The target is a coiled coil domain-containing protein from Methylomonas lenta: MCASVPTPFKIAAMLDLSEYTDAHQSLKPNNSKEHIMKTKNEYIEILATELKELSAEIDVLTEKADKASDLVKQSCVENIEGLRSKQAAAIEKMQELEESRGEAWEELKHTADSIWDELRTGLSAVAAKFK

The starting binder is a nanobody, numbered sequentially along its chain: QVQLVESGGGSVQAGGSLRLSCAASGYTDSINAMGWFRQAPGKEREGVAALITFAPLTYYADSVKGRFTVSLDNAKNTVYLQMNSLKPEDTALYYCAAGGRIRRRMLREESFDYWGQGTQVTVSA

Folding the sequences together gives this model.
């Protein structure tokens, strides 16, 4: 049985992170890549916004699985556990991003993007079982 | 602004249990973490337990692991601290905390922006 997790407080919570902008401290003109990209705080805000939405969807799917027949419920258990594992990995990556300094956060973007992609893909796969 | 109101404190004999509650109200959309801190007389305030409000992640001080459980009821915007096997060393003023930041050291005060007034827990030998 997949238990409910706390549903997220909404997206506005991540705006409090915007005042911590490491990029301005380390980014005198010699790092032009940042002119195209969002600041660390904006990136974190975007990730947190989506993660809270994805987390809410996991909760919905968990509830649907809990109310489904034993056969459907059993077919979802591993997939939902996998989503919870990816959710935890995403939280850990956000913690890593939050604590990174200077331009180090840019090296973390590829791993973070991959984790969010895996969440989106996994969610779609589980949701398809209820269509 | 977020307001936090703690309740459930009291006096109990060692080995007993208490459950603290902390109701959050106001502009709670900005909250991604909630937790409990405590301050004994003459000591610095220390982190006890915390959780991420949208994920099944909890954090505990070593001194309370296995005895205390933090949980959240999102429908009521209320975080709880179930305290079992209480010891005289657990005597303190317990504060609820809430914030938007998600840091590796979730039991540090810097991770939290809003604080309650505290509820007293007294554990007699």
């Amino acid at each position: 049985m997949c238990a409910s997790v706390p549903t997220p407080f909404k997206i506005a919570a991540m705006l409090d992170l915007s005042e911590y902008t490491d990029a301005h401290q380390s980014l005198k003109p010699n790092n032009s890549k940042e002119h195209i990209m969002k600041t660390k705080n904006e990136y974190i805000e975007i990730l947190a916004t989506e993660l809270k939405e994805l987390s809410a969807e996991i909760d919905v799917l968990t509830e649907k699985a809990d109310k489904a027949s034993d056969l459907v419920k059993q077919s979802c258990v591993e997939n939902i556990e996998g989503l919870r594992s990816k959710q935890a990995a995403a939280i850990e990556k956000m913690q890593e991003l939050e604590e990174s300094r200077g331009e180090a956060w840019e090296e973390l973007k590829h791993t973070a993007d991959s984790i969010w992609d895996e969440l989106r893909t996994g969610l779609s796969a589980v949701a398809a079982k209820f269509k | 602004q977020v307001q936090l109101v703690e309740s459930g404190g009291g006096s109990v004999q060692a080995g007993g249990s208490l459950r603290l509650s902390c109701a959050a109200s106001g502009y709670t959309d900005s909250i991604n973490a909630m937790g409990w801190f405590r301050q004994a007389p003459g000591k610095e305030r220390e982190g006890v337990a915390a959780l991420i409000t949208f994920a099944p992640l909890t954090y505990y001080a070593d001194s309370v692991k296995g005895r205390f459980t933090v949980s959240l009821d999102n429908a009521k915007n209320t975080v709880y601290l179930q305290m079992n096997s209480l010891k005289p060393e657990d005597t303190a003023l317990y504060y609820c905390a809430a914030g938007g930041r998600i840091r590796r050291r979730m039991l540090r005060e810097e991770s939290f922006d809003y604080w309650g007034q505290g509820t007293q827990v007294t554990v007699s030998a």

The site is helical. The binder's CDR2 covers a hydrophobic patch around target Leu51 and Ile91, CDR3 meets target Gln95, Glu98 and Glu99, and CDR1 reaches target Lys52. All structures here, and the effect of every change, are computed rather than measured.

We begin with Asp113Gly in CDR3, which leaves computed binding about level. Neither residue holds a steady target contact. The pose shifts, and binder Ile52 and Ala55 slip off target Ile91. The starting sequence stays the best design so far.

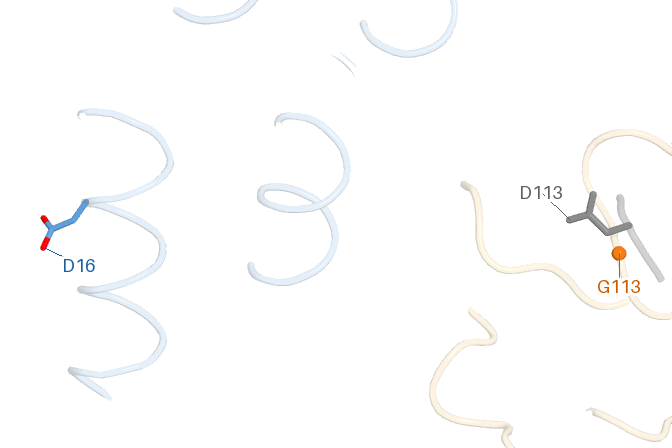
Asp113Gly near target Asp16, with the old side chain gray, the new one orange and target residues blue. These views use one predicted model apiece and draw its polar contacts as dashes; a bond that most other predictions lack is treated as absent in the text.

With Phe54Asp in CDR2, computed binding goes down sharply. The phenylalanine lies against target Leu51, Lys52 and Ile91, its backbone hydrogen-bonded to target Gln87. With aspartate, no reliable pose emerges, probably because a small charged group cannot cover that greasy surface.

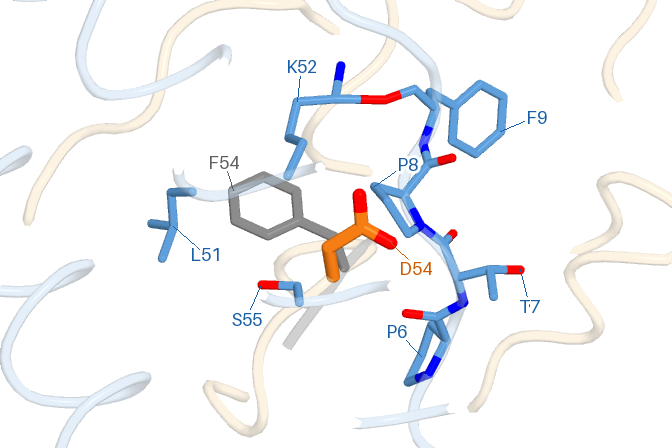
Phe54Asp, overlaid on the earlier pose, with target Leu51, Lys52 and Ser55.

Gly100Arg in CDR3 ranks higher and becomes the best design so far. Neither residue steadily touches the target, though the pose shifts and binder Ala55 leaves target Ile91. The contacts don't explain the gain; replacing a flexible glycine may steady the loop.

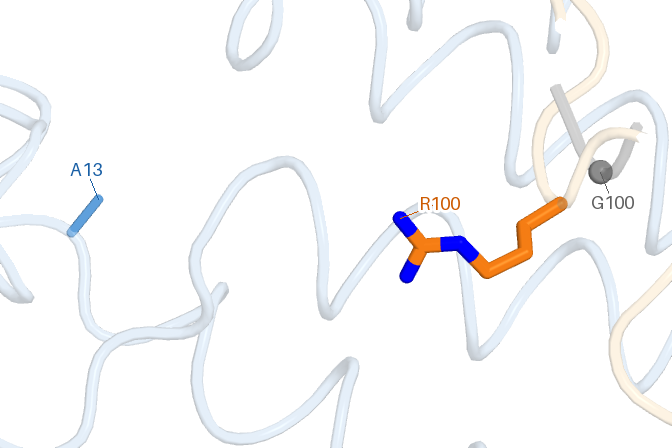
Gly100Arg with target Ala13.

Next come Ile52Arg, Leu57Tyr and Arg103Phe together, and the variant ranks much lower. The binder docks differently. Its Arg52 rests on target Ile91, and its Tyr57 adds hydrogen bonds to target Arg84 and Gln87. Binder Phe103 trades a backbone hydrogen bond to target Gln95 and a salt bridge to Glu98 for packing around target Leu51 and Met94. New contacts need not mean a better fit.

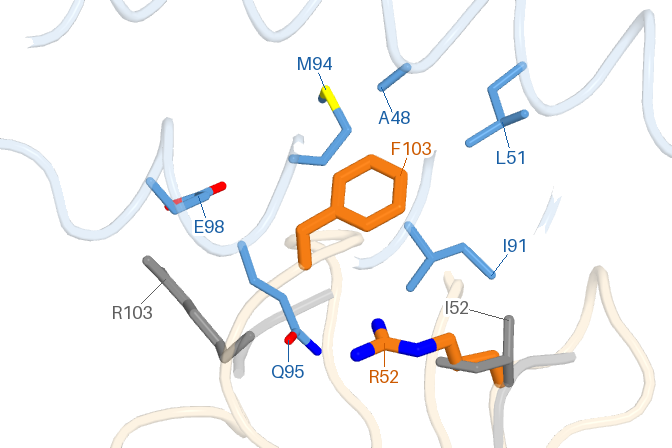
Arg103Phe and Ile52Arg, the old binder overlaid on the new pose, with target Leu51, Ile91, Met94 and Glu98.

Computed binding goes up with Leu57Ile in CDR2, and we carry it forward. Leucine touches target Ile91, while isoleucine reaches both Ile91 and Ala88. Branching closer to the backbone seems to suit this stretch of helix.

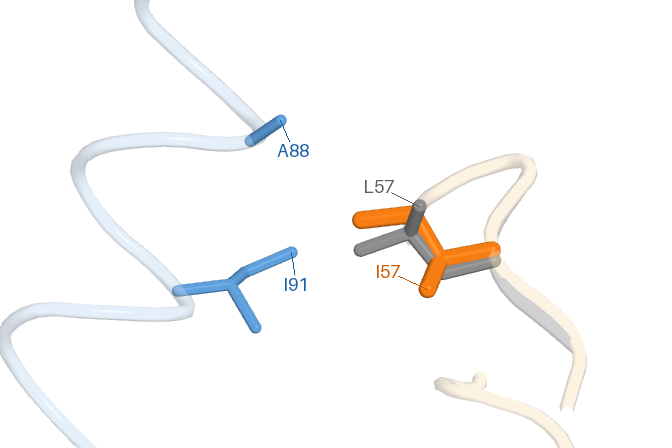
Leu57Ile with target Ala88 and Ile91.

Ile31Leu, Asn32Leu and Arg104Pro together rank higher, giving a new best design so far. Binder position 31 loses a glancing contact with target Lys52, while Leu32 lies against that lysine without asparagine's hydrogen bond. Binder Pro104 rests on target Glu98 and Glu99, and the salt bridge to Glu99 passes from binder Arg104 to Arg105. The three changes share the credit.

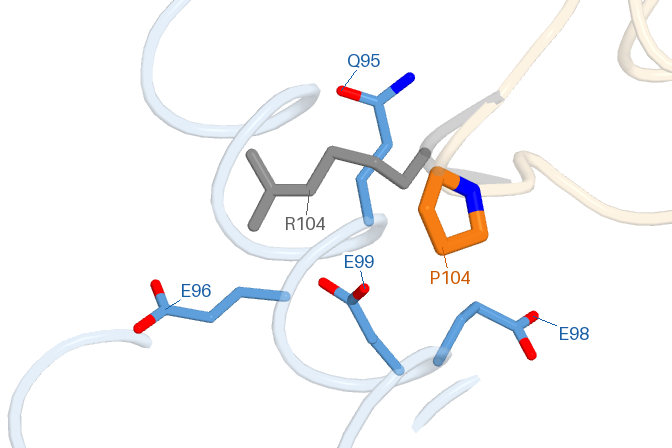
Arg104Pro with target Gln95, Glu96, Glu98 and Glu99.

Phe54Trp sends computed binding far down. In place of phenylalanine's contacts with target Leu51, Lys52 and Gln87, we get no dependable pose. Tryptophan is aromatic too, so its extra bulk is a likely problem.

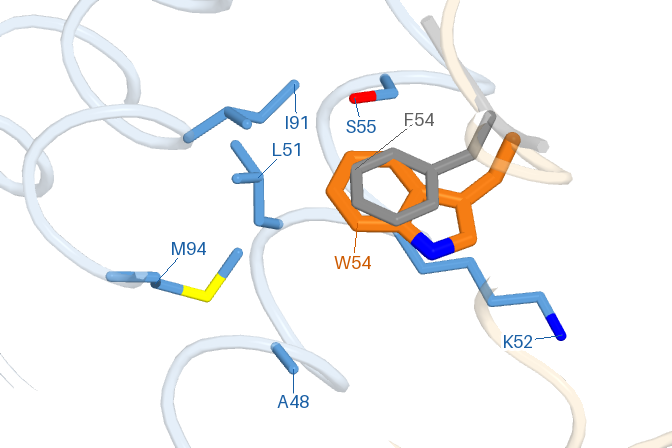
Phe54Trp with target Leu51, Lys52, Ser55 and Ile91.

Now take Leu32Ser, Pro104Arg and Leu107Ile, which rank much lower. Binder Ser32 swaps packing on target Lys52 for a hydrogen bond, and the backbone of binder Leu31 adds another. Binder Arg104 takes back the salt bridge to target Glu99, Arg105 loses it, and the packing on target Glu98 goes. Binder position 107 stays uninvolved. The added hydrogen bonds apparently don't repay the lost packing.

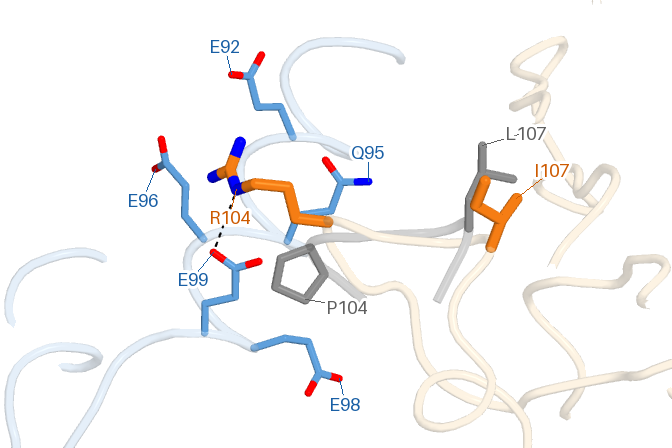
Pro104Arg and Leu107Ile with target Gln95, Glu98 and Glu99.

For Ile57Leu, Ile102Phe and Arg105Lys, computed binding goes down steeply. Binder Leu57 lets go of target Ala88, Phe102 trades target Gln95 for Met94, and Lys105 misses target Glu99 despite keeping the charge. As the pose shifts, binder Arg101 loses target Asn41 and Glu98, and Arg103 its hydrogen bond to target Gln95. Much of CDR3's polar network is gone, which plausibly explains the drop.

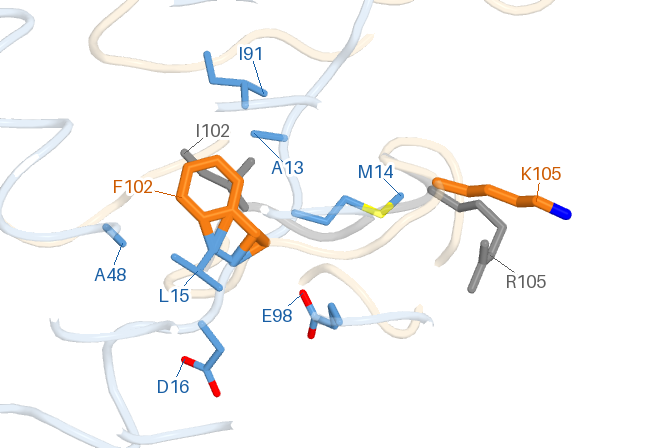
Ile102Phe and Arg105Lys, the old binder overlaid on the new pose, with target Ala48, Ile91 and Glu98.

Ile52Leu, Pro56Ala and Ile57Leu rank far lower. Both leucines still touch target Ile91, but the binder loses target Ala88 at position 57 and target Arg84 at position 56. Binder Ala55 and Ile102 also lose packing, though Leu31 gains a backbone hydrogen bond to target Lys52. This patch appears to care about shape as well as hydrophobicity.

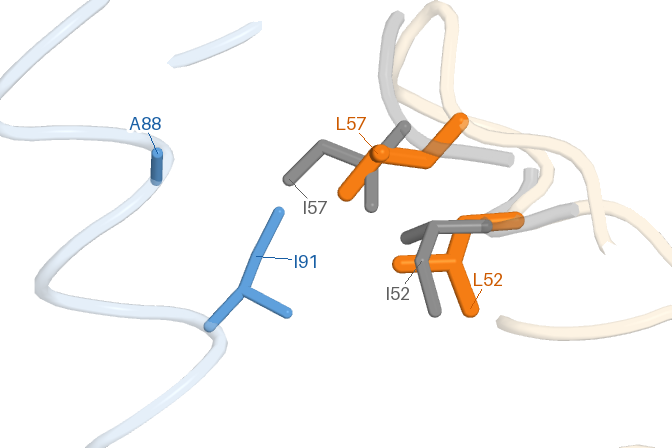
Ile57Leu and Ile52Leu with target Ala88 and Ile91.

Combining Leu32Ala, Ile52Val and Arg103Ile brings computed binding down a long way. Binder Val52 keeps target Ile91, but Ala32 falls short of target Lys52. Binder Ile103 only grazes target Gln95 and cannot form a salt bridge to Glu98. Binder Asp29 and Arg101 lose their polar contacts too, so both ends of the interface seem to loosen.

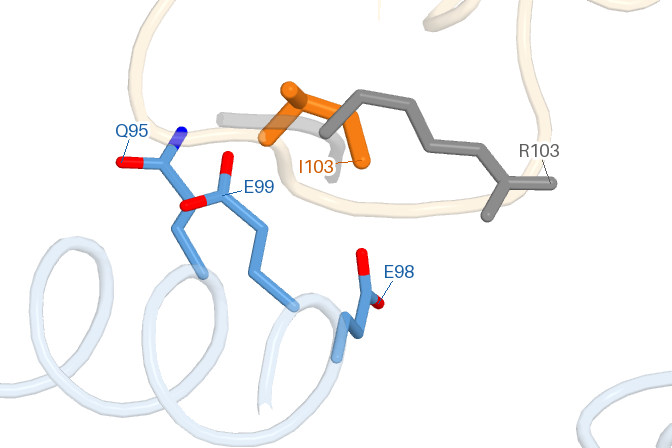
Arg103Ile with target Gln95, Glu98 and Glu99.

Phe54Val ranks lower. Valine keeps the backbone hydrogen bond to target Gln87 and touches target Lys52 and Ser55, but it is probably too short to reach Leu51 as the ring does.

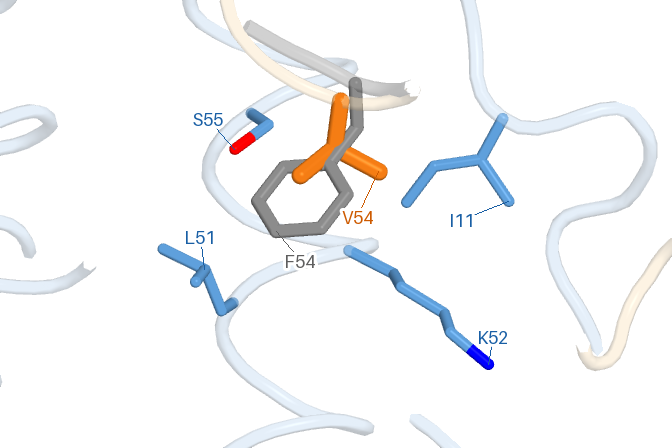
Phe54Val, the old binder overlaid on the new pose, with target Leu51, Lys52 and Ser55.

With Ala55Pro in CDR2, computed binding goes down heavily. Alanine sits against target Gln87, whereas proline merely brushes Gln87 and Arg84. Its ring may force an awkward backbone shape next to binder Phe54.

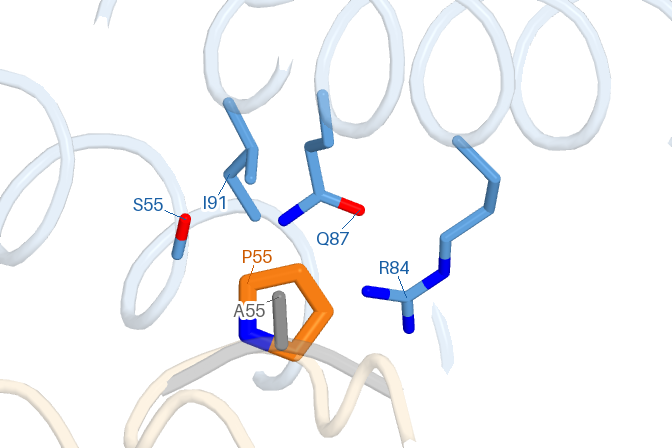
Ala55Pro with target Ser55, Arg84, Gln87 and Ile91.

Phe54Leu ranks lower. Leucine keeps the same target partners, Leu51, Lys52 and Gln87, so these alone don't explain the loss. Perhaps a flat ring covers them more fully.

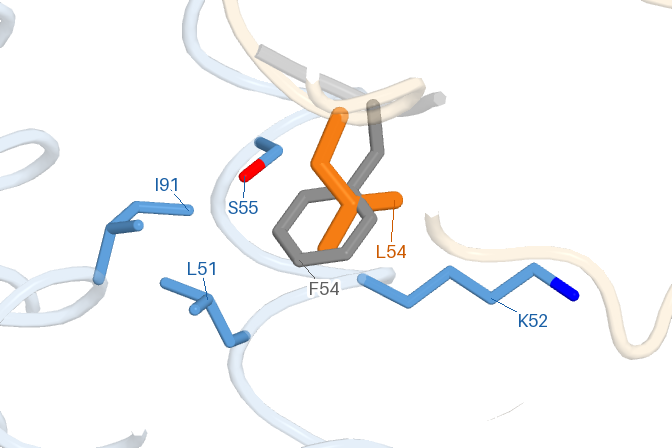
Phe54Leu with target Leu51, Lys52, Ser55 and Ile91.

The variant with Leu32Ala, Ile52Thr and Arg103Asn ranks far lower. The original side chains engage target Lys52, Ile91 and Glu98 respectively, and with the smaller replacements no trustworthy pose is found. Weakening all three loops at once may be too much.

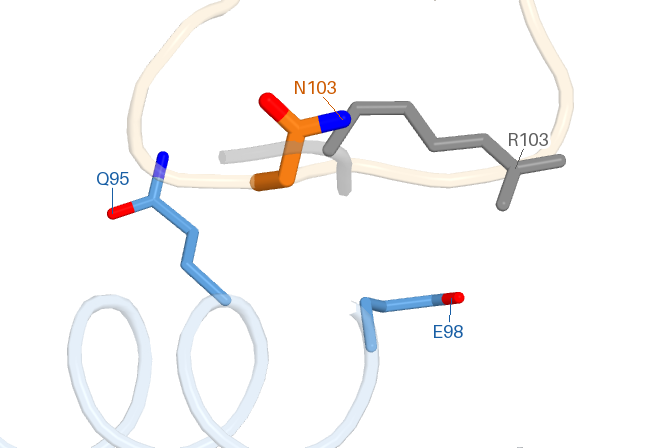
Arg103Asn, overlaid on the earlier pose, with target Gln95 and Glu98.

Computed binding goes down sharply with Phe54Leu, Arg101Asn and Pro104Ala. Binder Leu54 again keeps its partners, but Asn101 loses arginine's hydrogen bond to target Asn41 and salt bridge to Glu98. Binder Ala104 touches target Gln95 and Glu99 and makes a backbone hydrogen bond to Glu98, while binder Pro56 leaves target Arg84. The drop exceeds that of Phe54Leu alone, suggesting a further cost from the CDR3 pair.

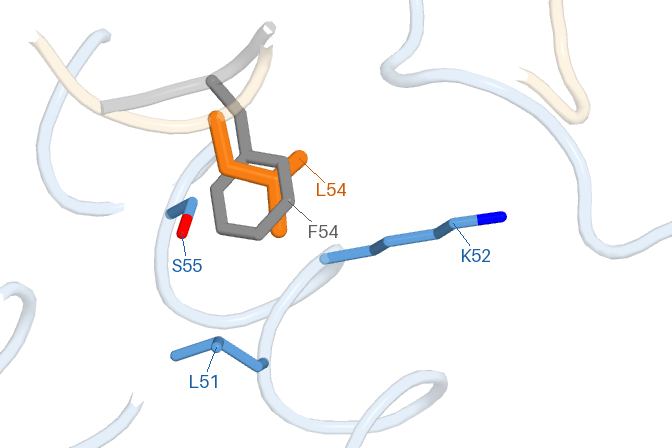
Phe54Leu, the old binder overlaid on the new pose, with target Leu51, Lys52 and Ser55.

On its own, Arg103Phe ranks lower. The backbone hydrogen bond to target Gln95 survives, but the salt bridge to target Glu98 becomes simple packing. Binder Pro104 picks up target Gln95, and Ile102 loses target Ile91. The glutamate seems to prefer a positive partner.

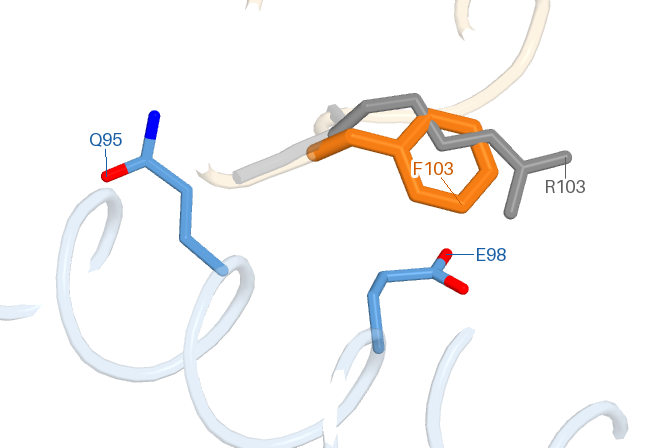
Arg103Phe with target Gln95 and Glu98.

Pro104Val takes computed binding down. Valine touches target Gln95 and Glu99 instead of Glu98 and Glu99, and binder Arg105 loses its salt bridge. Proline's rigid ring may help aim that neighbor at target Glu99.

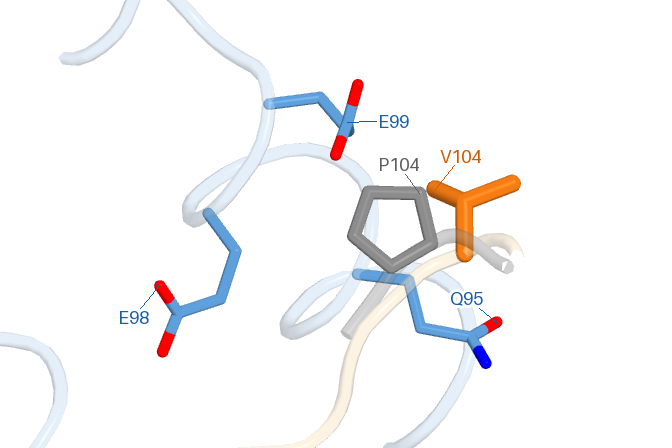
Pro104Val with target Gln95, Glu98 and Glu99.

The best design overall carries Ile31Leu, Asn32Leu, Leu57Ile, Gly100Arg and Arg104Pro. It has a confidently predicted interface and ranks far higher than the start: QVQLVESGGGSVQAGGSLRLSCAASGYTDSLLAMGWFRQAPGKEREGVAALITFAPITYYADSVKGRFTVSLDNAKNTVYLQMNSLKPEDTALYYCAAGRRIRPRMLREESFDYWGQGTQVTVSA

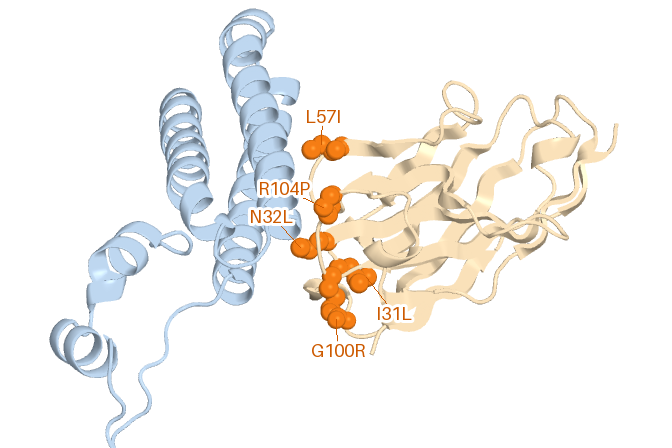
The final complex, target pale blue and binder pale orange, with side chains that differ from the start as orange spheres.

So what does this target want? On its hydrophobic patch, the predictions favor closely fitted nonpolar side chains: binder Phe54 against target Leu51 and Lys52, Ile57 across target Ala88 and Ile91, and a small Ala55 beside target Gln87. Binder Ile52 and Ile102 on target Ile91, Pro56 on target Arg84 and Leu32 on target Lys52 complete the packing, though these were only changed in combination.

At the acidic end, they favor arginines: binder Arg101 and Arg103 for target Glu98, and Arg105 for target Glu99, with a rigid Pro104 among them. Binder Tyr59 and the Arg103 backbone hydrogen-bond to target Gln95. Arginine also beats glycine at binder position 100, without a steady contact.

The predictions argue against a charged, bulkier or smaller residue at binder position 54, proline at 55, and giving up CDR3's salt bridges for extra packing.